Designing a minibinder against a YCII-related domain protein

The target was a YCII-related domain protein from Bacillota.

Target sequence: MPVQKAPKKHYLLKSQGPRRRDITKEERSIMDAHVAYWTEKMDAGIVLAFGPVHDPSGAYGVAIVEVDDENQVQALIADDPAVKVSLLRTESYPMLAVLPKK

Starting binder sequence: SSDDLMLFFTAFLPYVYYNLLRLRRRYRGRLSAERIEEIMRAEGLEGKLERLKEEVFEAMEGKPPEEMARIVARGRRKFDRILRRLDRAVARAA

This is the structural model for those sequences.
Amino acid sequence: MPVQKAPKKHYLLKSQGPRRRDITKEERSIMDAHVAYWTEKMDAGIVLAFGPVHDPSGAYGVAIVEVDDENQVQALIADDPAVKVSLLRTESYPMLAVLPKK
Amino acid sequence: SSDDLMLFFTAFLPYVYYNLLRLRRRYRGRLSAERIEEIMRAEGLEGKLERLKEEVFEAMEGKPPEEMARIVARGRRKFDRILRRLDRAVARAA
């Protein structure tokens, strides 16, 4: 049986979060779970980098993920605890090339 | 403003979870993640961490950006002490 490996694909994820200071204790707990979720994906080797972007019109988070296909990236977004309850909105953009740091 | 919330969720909490991840990786193959969590609880460090998260979150409210950065840095230093205690306890168990 032949074994074929397709090249990994990369996506830029952009997450926009709460734009108000008055988030509830429950919402803070959901955001804590969100951070834990993505650090587990980093441990699994799925997330290559993530961090906040300061934008004067509103800060947002980004992540670079390495996946097998678009279905995997959509599942990752959908399983995010903060996305499930619409506390965050996450968009994905295919990246045409990623040059790793040596 | 929403910048204080964004800094808490993108600068303080990721620092916490990333460093806990690094500790788990250091002991991979010697102790399970579940065992490390049990040790953290038994040492009272889980409760200390939860109180620290609340402390940092509340301290940032209404602060200017420079003060928010100092609050985050102080919170990270307090977390580093929790992490060192956990590391010592985990090392004894390993």

All structures and effects on binding described here were computed, not measured.

In trial 1, the binder received the replacement R76E, and predicted affinity was higher. Position 76, in helix 4, had no steady contact with the target as either arginine or glutamate, so the charge reversal presumably acted indirectly. The binder shifted, bringing its Leu7 against target Pro52 and His54, while its Asp4 lost a salt bridge to target Arg21. R76E was carried forward.

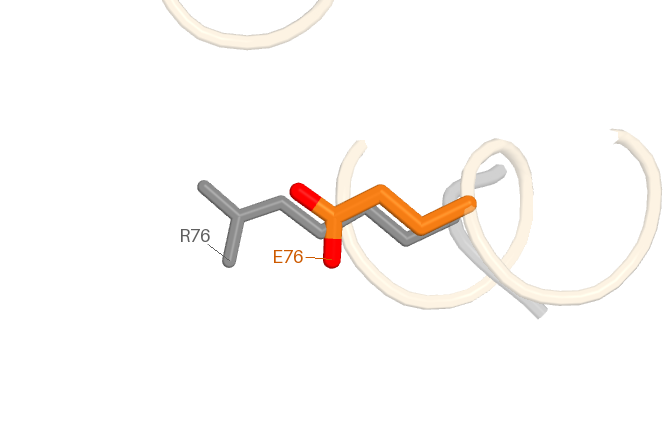
R76E, with no target residue close enough to draw; close-ups show the old side chain in gray, the new one in orange and target residues in blue. In every panel, a dashed line is a polar contact in that particular model; only those that persist from model to model count as bonds in the text.

Trial 2 tested L21Y in helix 1, which gave a much lower predicted affinity. The binder's leucine had packed against target Thr39 and Asp43. Tyrosine lay against Glu40 and Asp43 instead, and the binder moved, losing the contacts of its Leu7 with target Pro52 and His54. The ring may have been too bulky for this site. Leucine stayed.

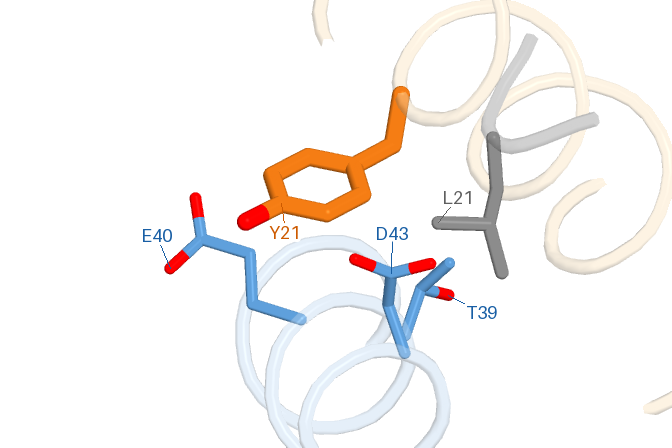
L21Y with target Thr39, Glu40 and Asp43.

Trial 3 combined L7V and Y17R, both in helix 1, and predicted affinity was much higher. The smaller valine kept leucine's contact with target Pro52 but not those with His54 and Ala59. Arginine gave up tyrosine's hydrogen bond to target Asp32, yet its long side chain still packed along Val35, Ala36 and Thr39. The binder also shifted, restoring the salt bridge from its Asp4 to target Arg21. The gain could not be assigned to either replacement alone, and both were kept.

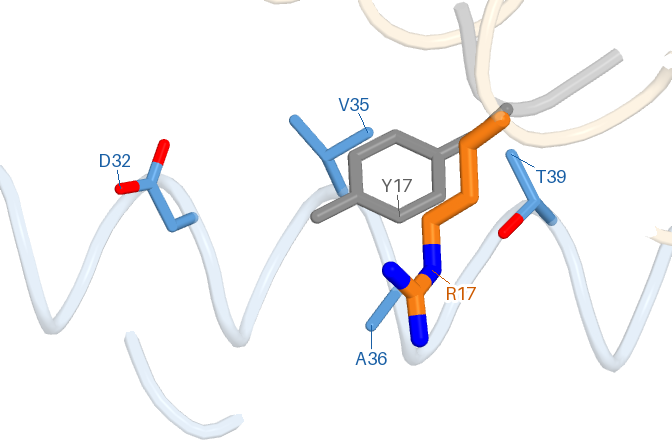
Y17R with target Asp32, Val35, Ala36 and Thr39.

With P14V and A33R in trial 4, predicted affinity was higher again. Binder Val14 packed against target Val35 and Phe50, as proline had, while position 33 in helix 2 had no steady target contact before or after. Proline lacks the backbone NH that a helix uses for hydrogen bonding, so removing it may have regularized helix 1, though its effect was not isolated. As the binder resettled, its Ser2 hydrogen-bonded to the backbone of target Arg20 and its Asp3 formed a salt bridge with target Arg19. Both replacements joined the best design so far.

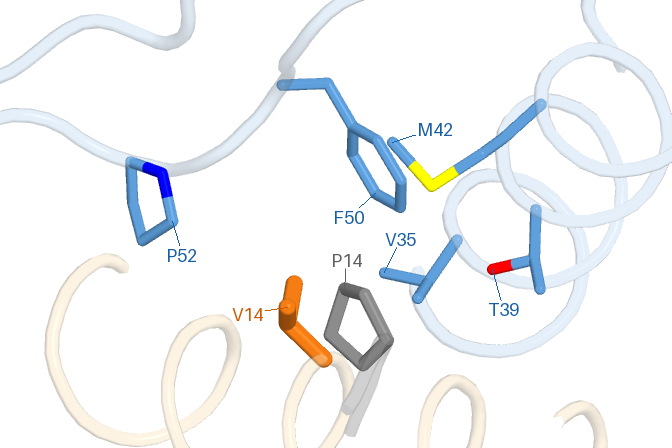
P14V with target Val35, Thr39, Met42, Phe50 and Pro52.

F9Y, in trial 5, left predicted affinity about the same. Either ring at this helix 1 position packed against target Arg28, and the added hydroxyl made no new hydrogen bond to the target. Elsewhere, binder Leu5 gained contact with target Ile23, and binder Asp3 lost its salt bridge. Phenylalanine was retained.

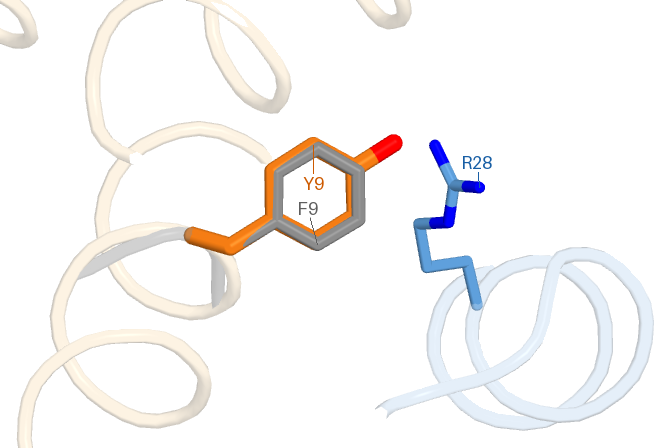
F9Y with target Arg28.

Trial 6 introduced E54D in helix 3, and predicted affinity hardly changed. The binder's glutamate had only grazed target Lys25, whereas aspartate formed a salt bridge with it. Charge pairs at a protein surface compete with water and often add little, which may have been the case here. The replacement was not adopted.

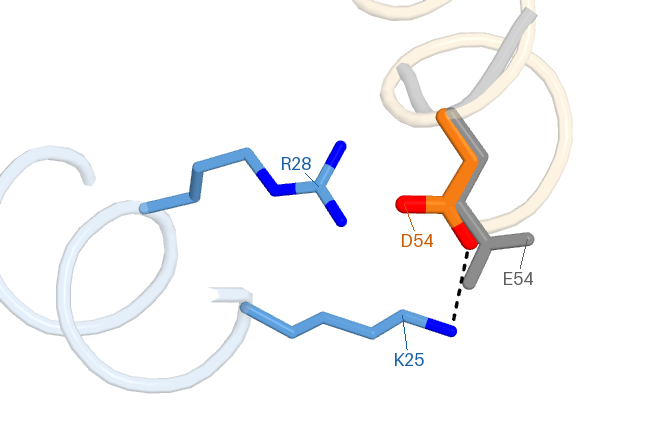
E54D with target Lys25 and Arg28.

Predicted affinity was also essentially unchanged by R17N in trial 7. In the best design so far, binder Arg17 formed a salt bridge with target Asp32 and packed against Val35, Ala36 and Thr39. The shorter asparagine kept only the Val35 and Thr39 contacts, while binder Lys53 packed more closely on target Asp32. Arginine's salt bridge therefore seemed dispensable, but with nothing gained, arginine remained.

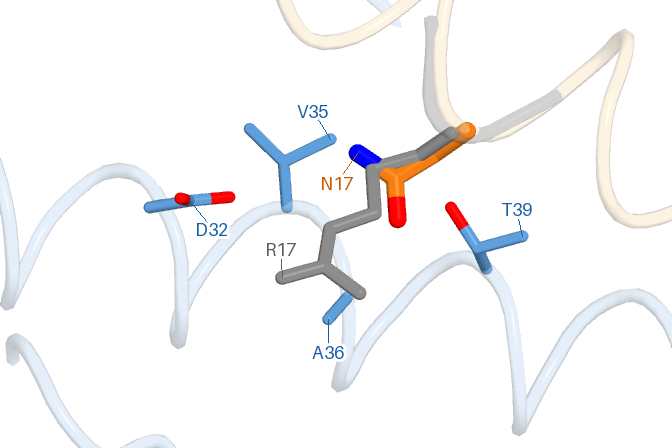
R17N with target Asp32, Val35, Ala36 and Thr39.

Trial 8 paired S2W with T10D, and predicted affinity was lower. At the start of helix 1, tryptophan spread over target Pro18, Arg21 and Ile23, exchanging serine's hydrogen bond to the Arg20 backbone for one to the Arg21 backbone. Binder Asp10 lay against target Pro52, as threonine had. Placing a charge against that nonpolar ring may have cost more than the added packing returned, although the replacements were not tested separately. Neither was kept.

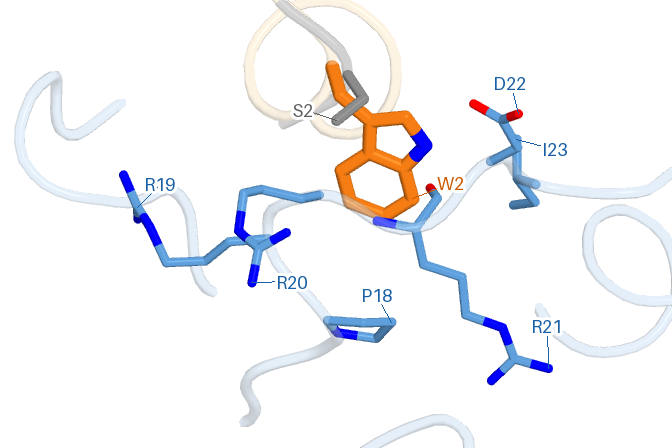
S2W with target Pro18, Arg19, Arg20, Arg21, Asp22 and Ile23.

In trial 9, L13A and F57N together made predicted affinity much lower. In helix 1, alanine still touched target Val35 but lost leucine's packing on Asp32. In helix 3, asparagine still met target Arg28 but lost phenylalanine's packing on Ile23. The binder shifted, and its N-terminal contacts rearranged. The loss of hydrophobic bulk was a likely cause, with each position's share unknown, and the pair was discarded.

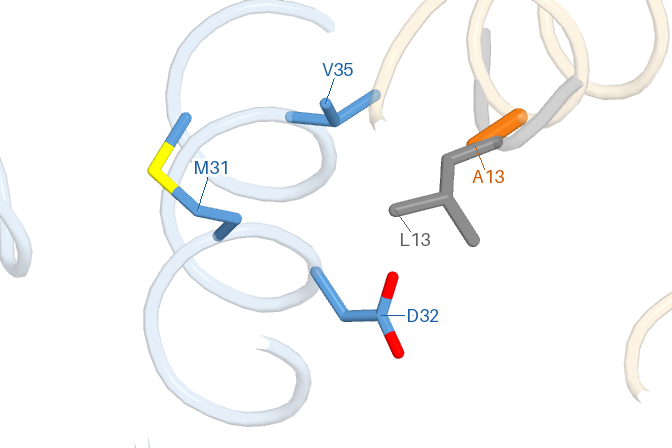
L13A with target Met31, Asp32 and Val35.

S2T and R17S, tested in trial 10, made little difference to predicted affinity. Binder Thr2 packed against target Arg20, Arg21 and Ile23, and its hydrogen bond went to the backbone of Arg21 rather than Arg20. Binder Ser17 gave up most of arginine's contacts but hydrogen-bonded to target Thr39, and binder Tyr18 lost contact with target Met42. Gains and losses may have balanced, and the best design so far stood.

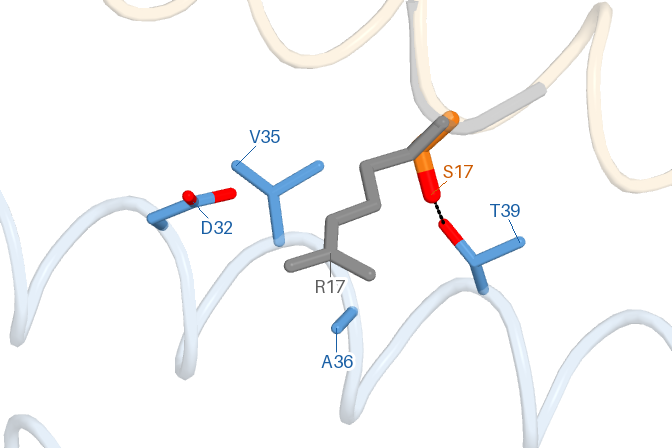
R17S with target Asp32, Val35, Ala36 and Thr39.

Trial 11 brought in R17A and L21R, and the result was a lower predicted affinity. Binder Ala17 only brushed target Val35 and Thr39. Arginine at binder position 21 formed a salt bridge with target Asp43 and touched Met42, but lost leucine's packing on Thr39. The salt bridges from binder Arg24 to target Glu40 and from binder Asp3 to target Arg19 also disappeared. The new charge pair apparently could not offset these losses, and both replacements were dropped.

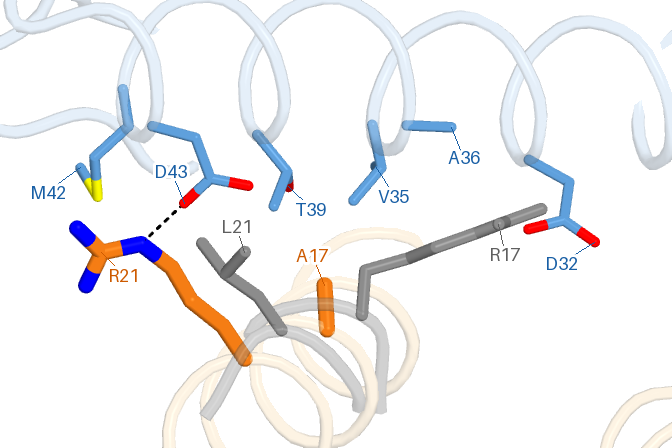
L21R and R17A with target Asp32, Val35, Ala36, Thr39, Met42 and Asp43.

For F8N with F57D, in trial 12, predicted affinity was lower. Binder Phe8 in helix 1 had packed against target His54, whereas asparagine found no steady partner. Binder Asp57 formed a salt bridge with target Arg28 but lost phenylalanine's packing on Ile23 and Arg28. As in trial 9, a polar residue at position 57 accompanied a decline, which suggested a role for the ring without isolating it. Both phenylalanines stayed.

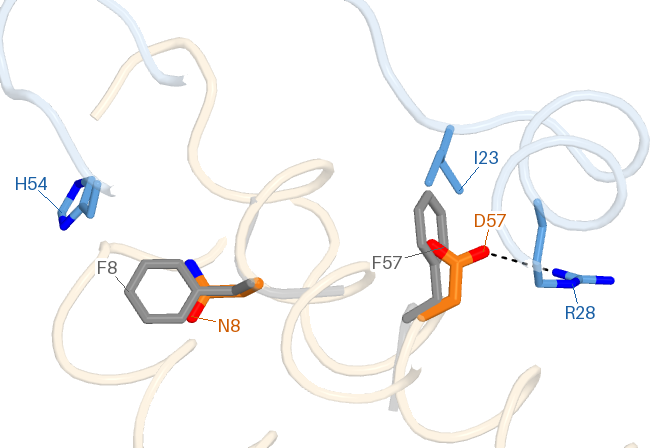
F57D and F8N with target Ile23, Arg28 and His54.

Trial 13 combined R17L and R24K, and predicted affinity was far lower. Binder Leu17 packed against target Trp38, Thr39 and Phe50, leaving Asp32, Val35 and Ala36. In helix 1, binder Arg24 had formed salt bridges with target Glu40 and Asp43, but lysine, with its shorter reach and more compact charged group, barely met Asp43. The binder moved, and its Ser2 and Met6 lost contacts. Either the lost salt bridges or the leucine's new placement could have been responsible, and neither replacement was retained.

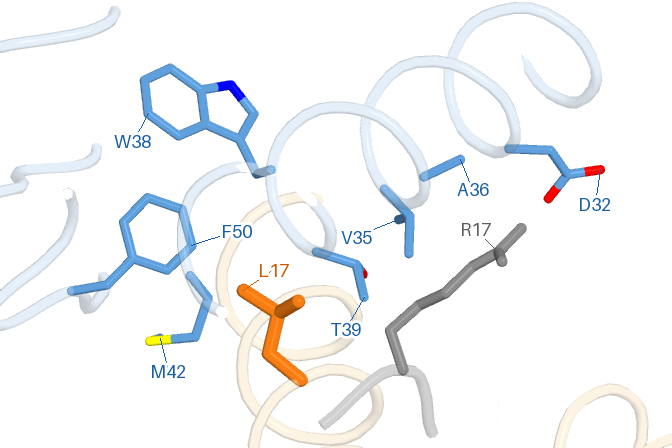
R17L with target Asp32, Val35, Ala36, Trp38, Thr39, Met42 and Phe50.

L21I alone, in trial 14, lowered predicted affinity. Isoleucine touched target Thr39 and Asp43 just as the binder's leucine had, so the contacts did not explain the result. Isoleucine branches closer to the backbone, which may have suited the helix or the local fit less well. Leucine was kept.

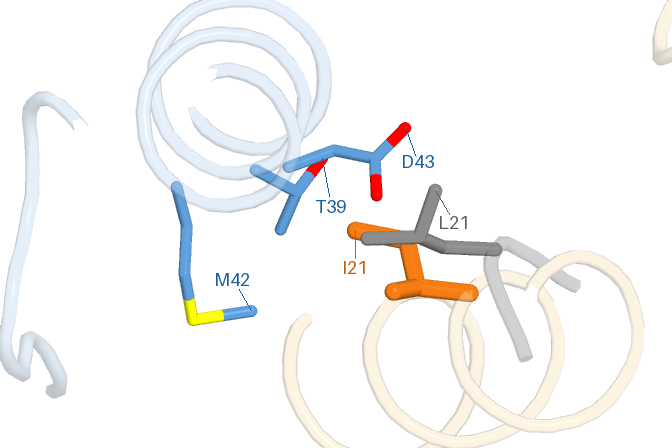
L21I with target Thr39, Met42 and Asp43.

In trial 15, L21F gave a far lower predicted affinity. Phenylalanine kept the contacts with target Thr39 and Asp43 and added Met42, but binder Arg24 lost its salt bridge to target Glu40. Taken with tyrosine and isoleucine, this suggested that the site depended on leucine's particular shape and not simply on hydrophobicity. The replacement was set aside.

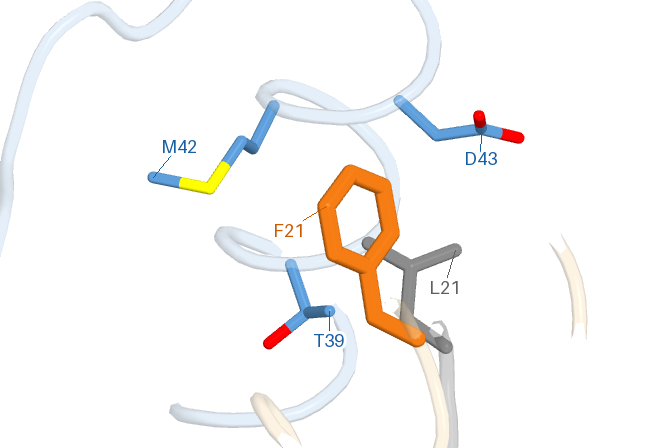
L21F with target Thr39, Met42 and Asp43.

Trial 16 joined D3T to L21I, and predicted affinity was much lower. Binder Asp3, in helix 1, had formed a salt bridge with target Arg19 and packed on Ala59, whereas threonine scarcely reached either. Isoleucine again touched target Thr39 and Asp43, and binder Tyr18 lost contact with target Met42. The decline exceeded that for L21I alone, suggesting that D3T added a cost, although the same salt bridge had vanished harmlessly in trial 5. Neither replacement was kept.

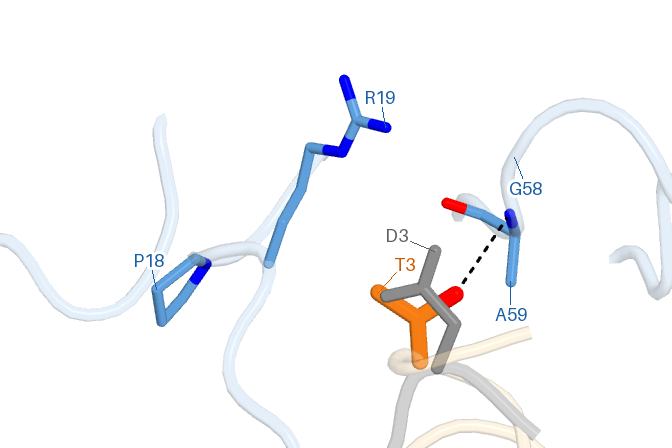
D3T with target Pro18, Arg19, Gly58 and Ala59.

The best design overall came from trial 4 and carried L7V, P14V, Y17R, A33R and R76E. Its predicted affinity was much higher than that of the starting binder, and its interface was modelled with confidence.

Final binder sequence: SSDDLMVFFTAFLVYVRYNLLRLRRRYRGRLSRERIEEIMRAEGLEGKLERLKEEVFEAMEGKPPEEMARIVARGERKFDRILRRLDRAVARAA

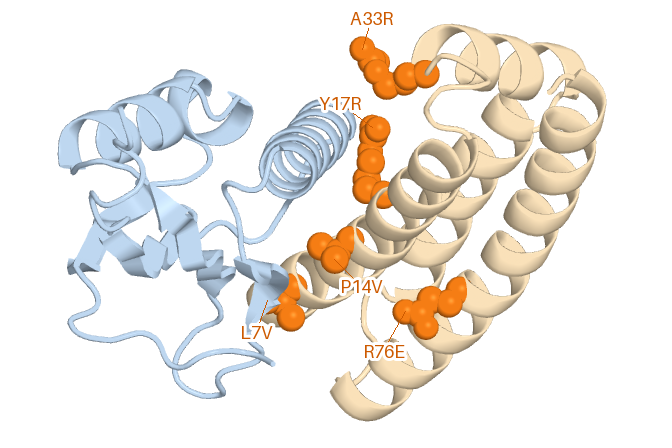
The final complex, with the target in pale blue, the binder in pale orange and side chains that differ from the start as orange spheres.

For this target, the predictions favored an interface carried by helix 1, with uncharged, mostly nonpolar side chains in its middle. Binder Val7 and Phe8 lay against target His54, Thr10 against Pro52, Leu13 against Val35, and Val14 against Val35 and Phe50. From helix 3, binder Phe57 covered target Ile23 and Arg28. The clearest preference was for leucine at binder position 21, against target Thr39 and Asp43, while position 17 tolerated arginine, asparagine or, alongside S2T, serine. At the ends of helix 1, the favored design matched charges, with binder Asp3 facing target Arg19, binder Arg24 facing target Glu40 and Asp43, and binder Arg25 also meeting Asp43.

The predictions argued against aromatic rings or isoleucine at binder position 21. Less firmly, because these replacements came in pairs, they disfavored a charge at position 10, lysine at 24, leucine at 17, and small or polar residues at 8, 13 and 57. Designs that traded nonpolar packing for a new salt bridge had lower predicted affinity.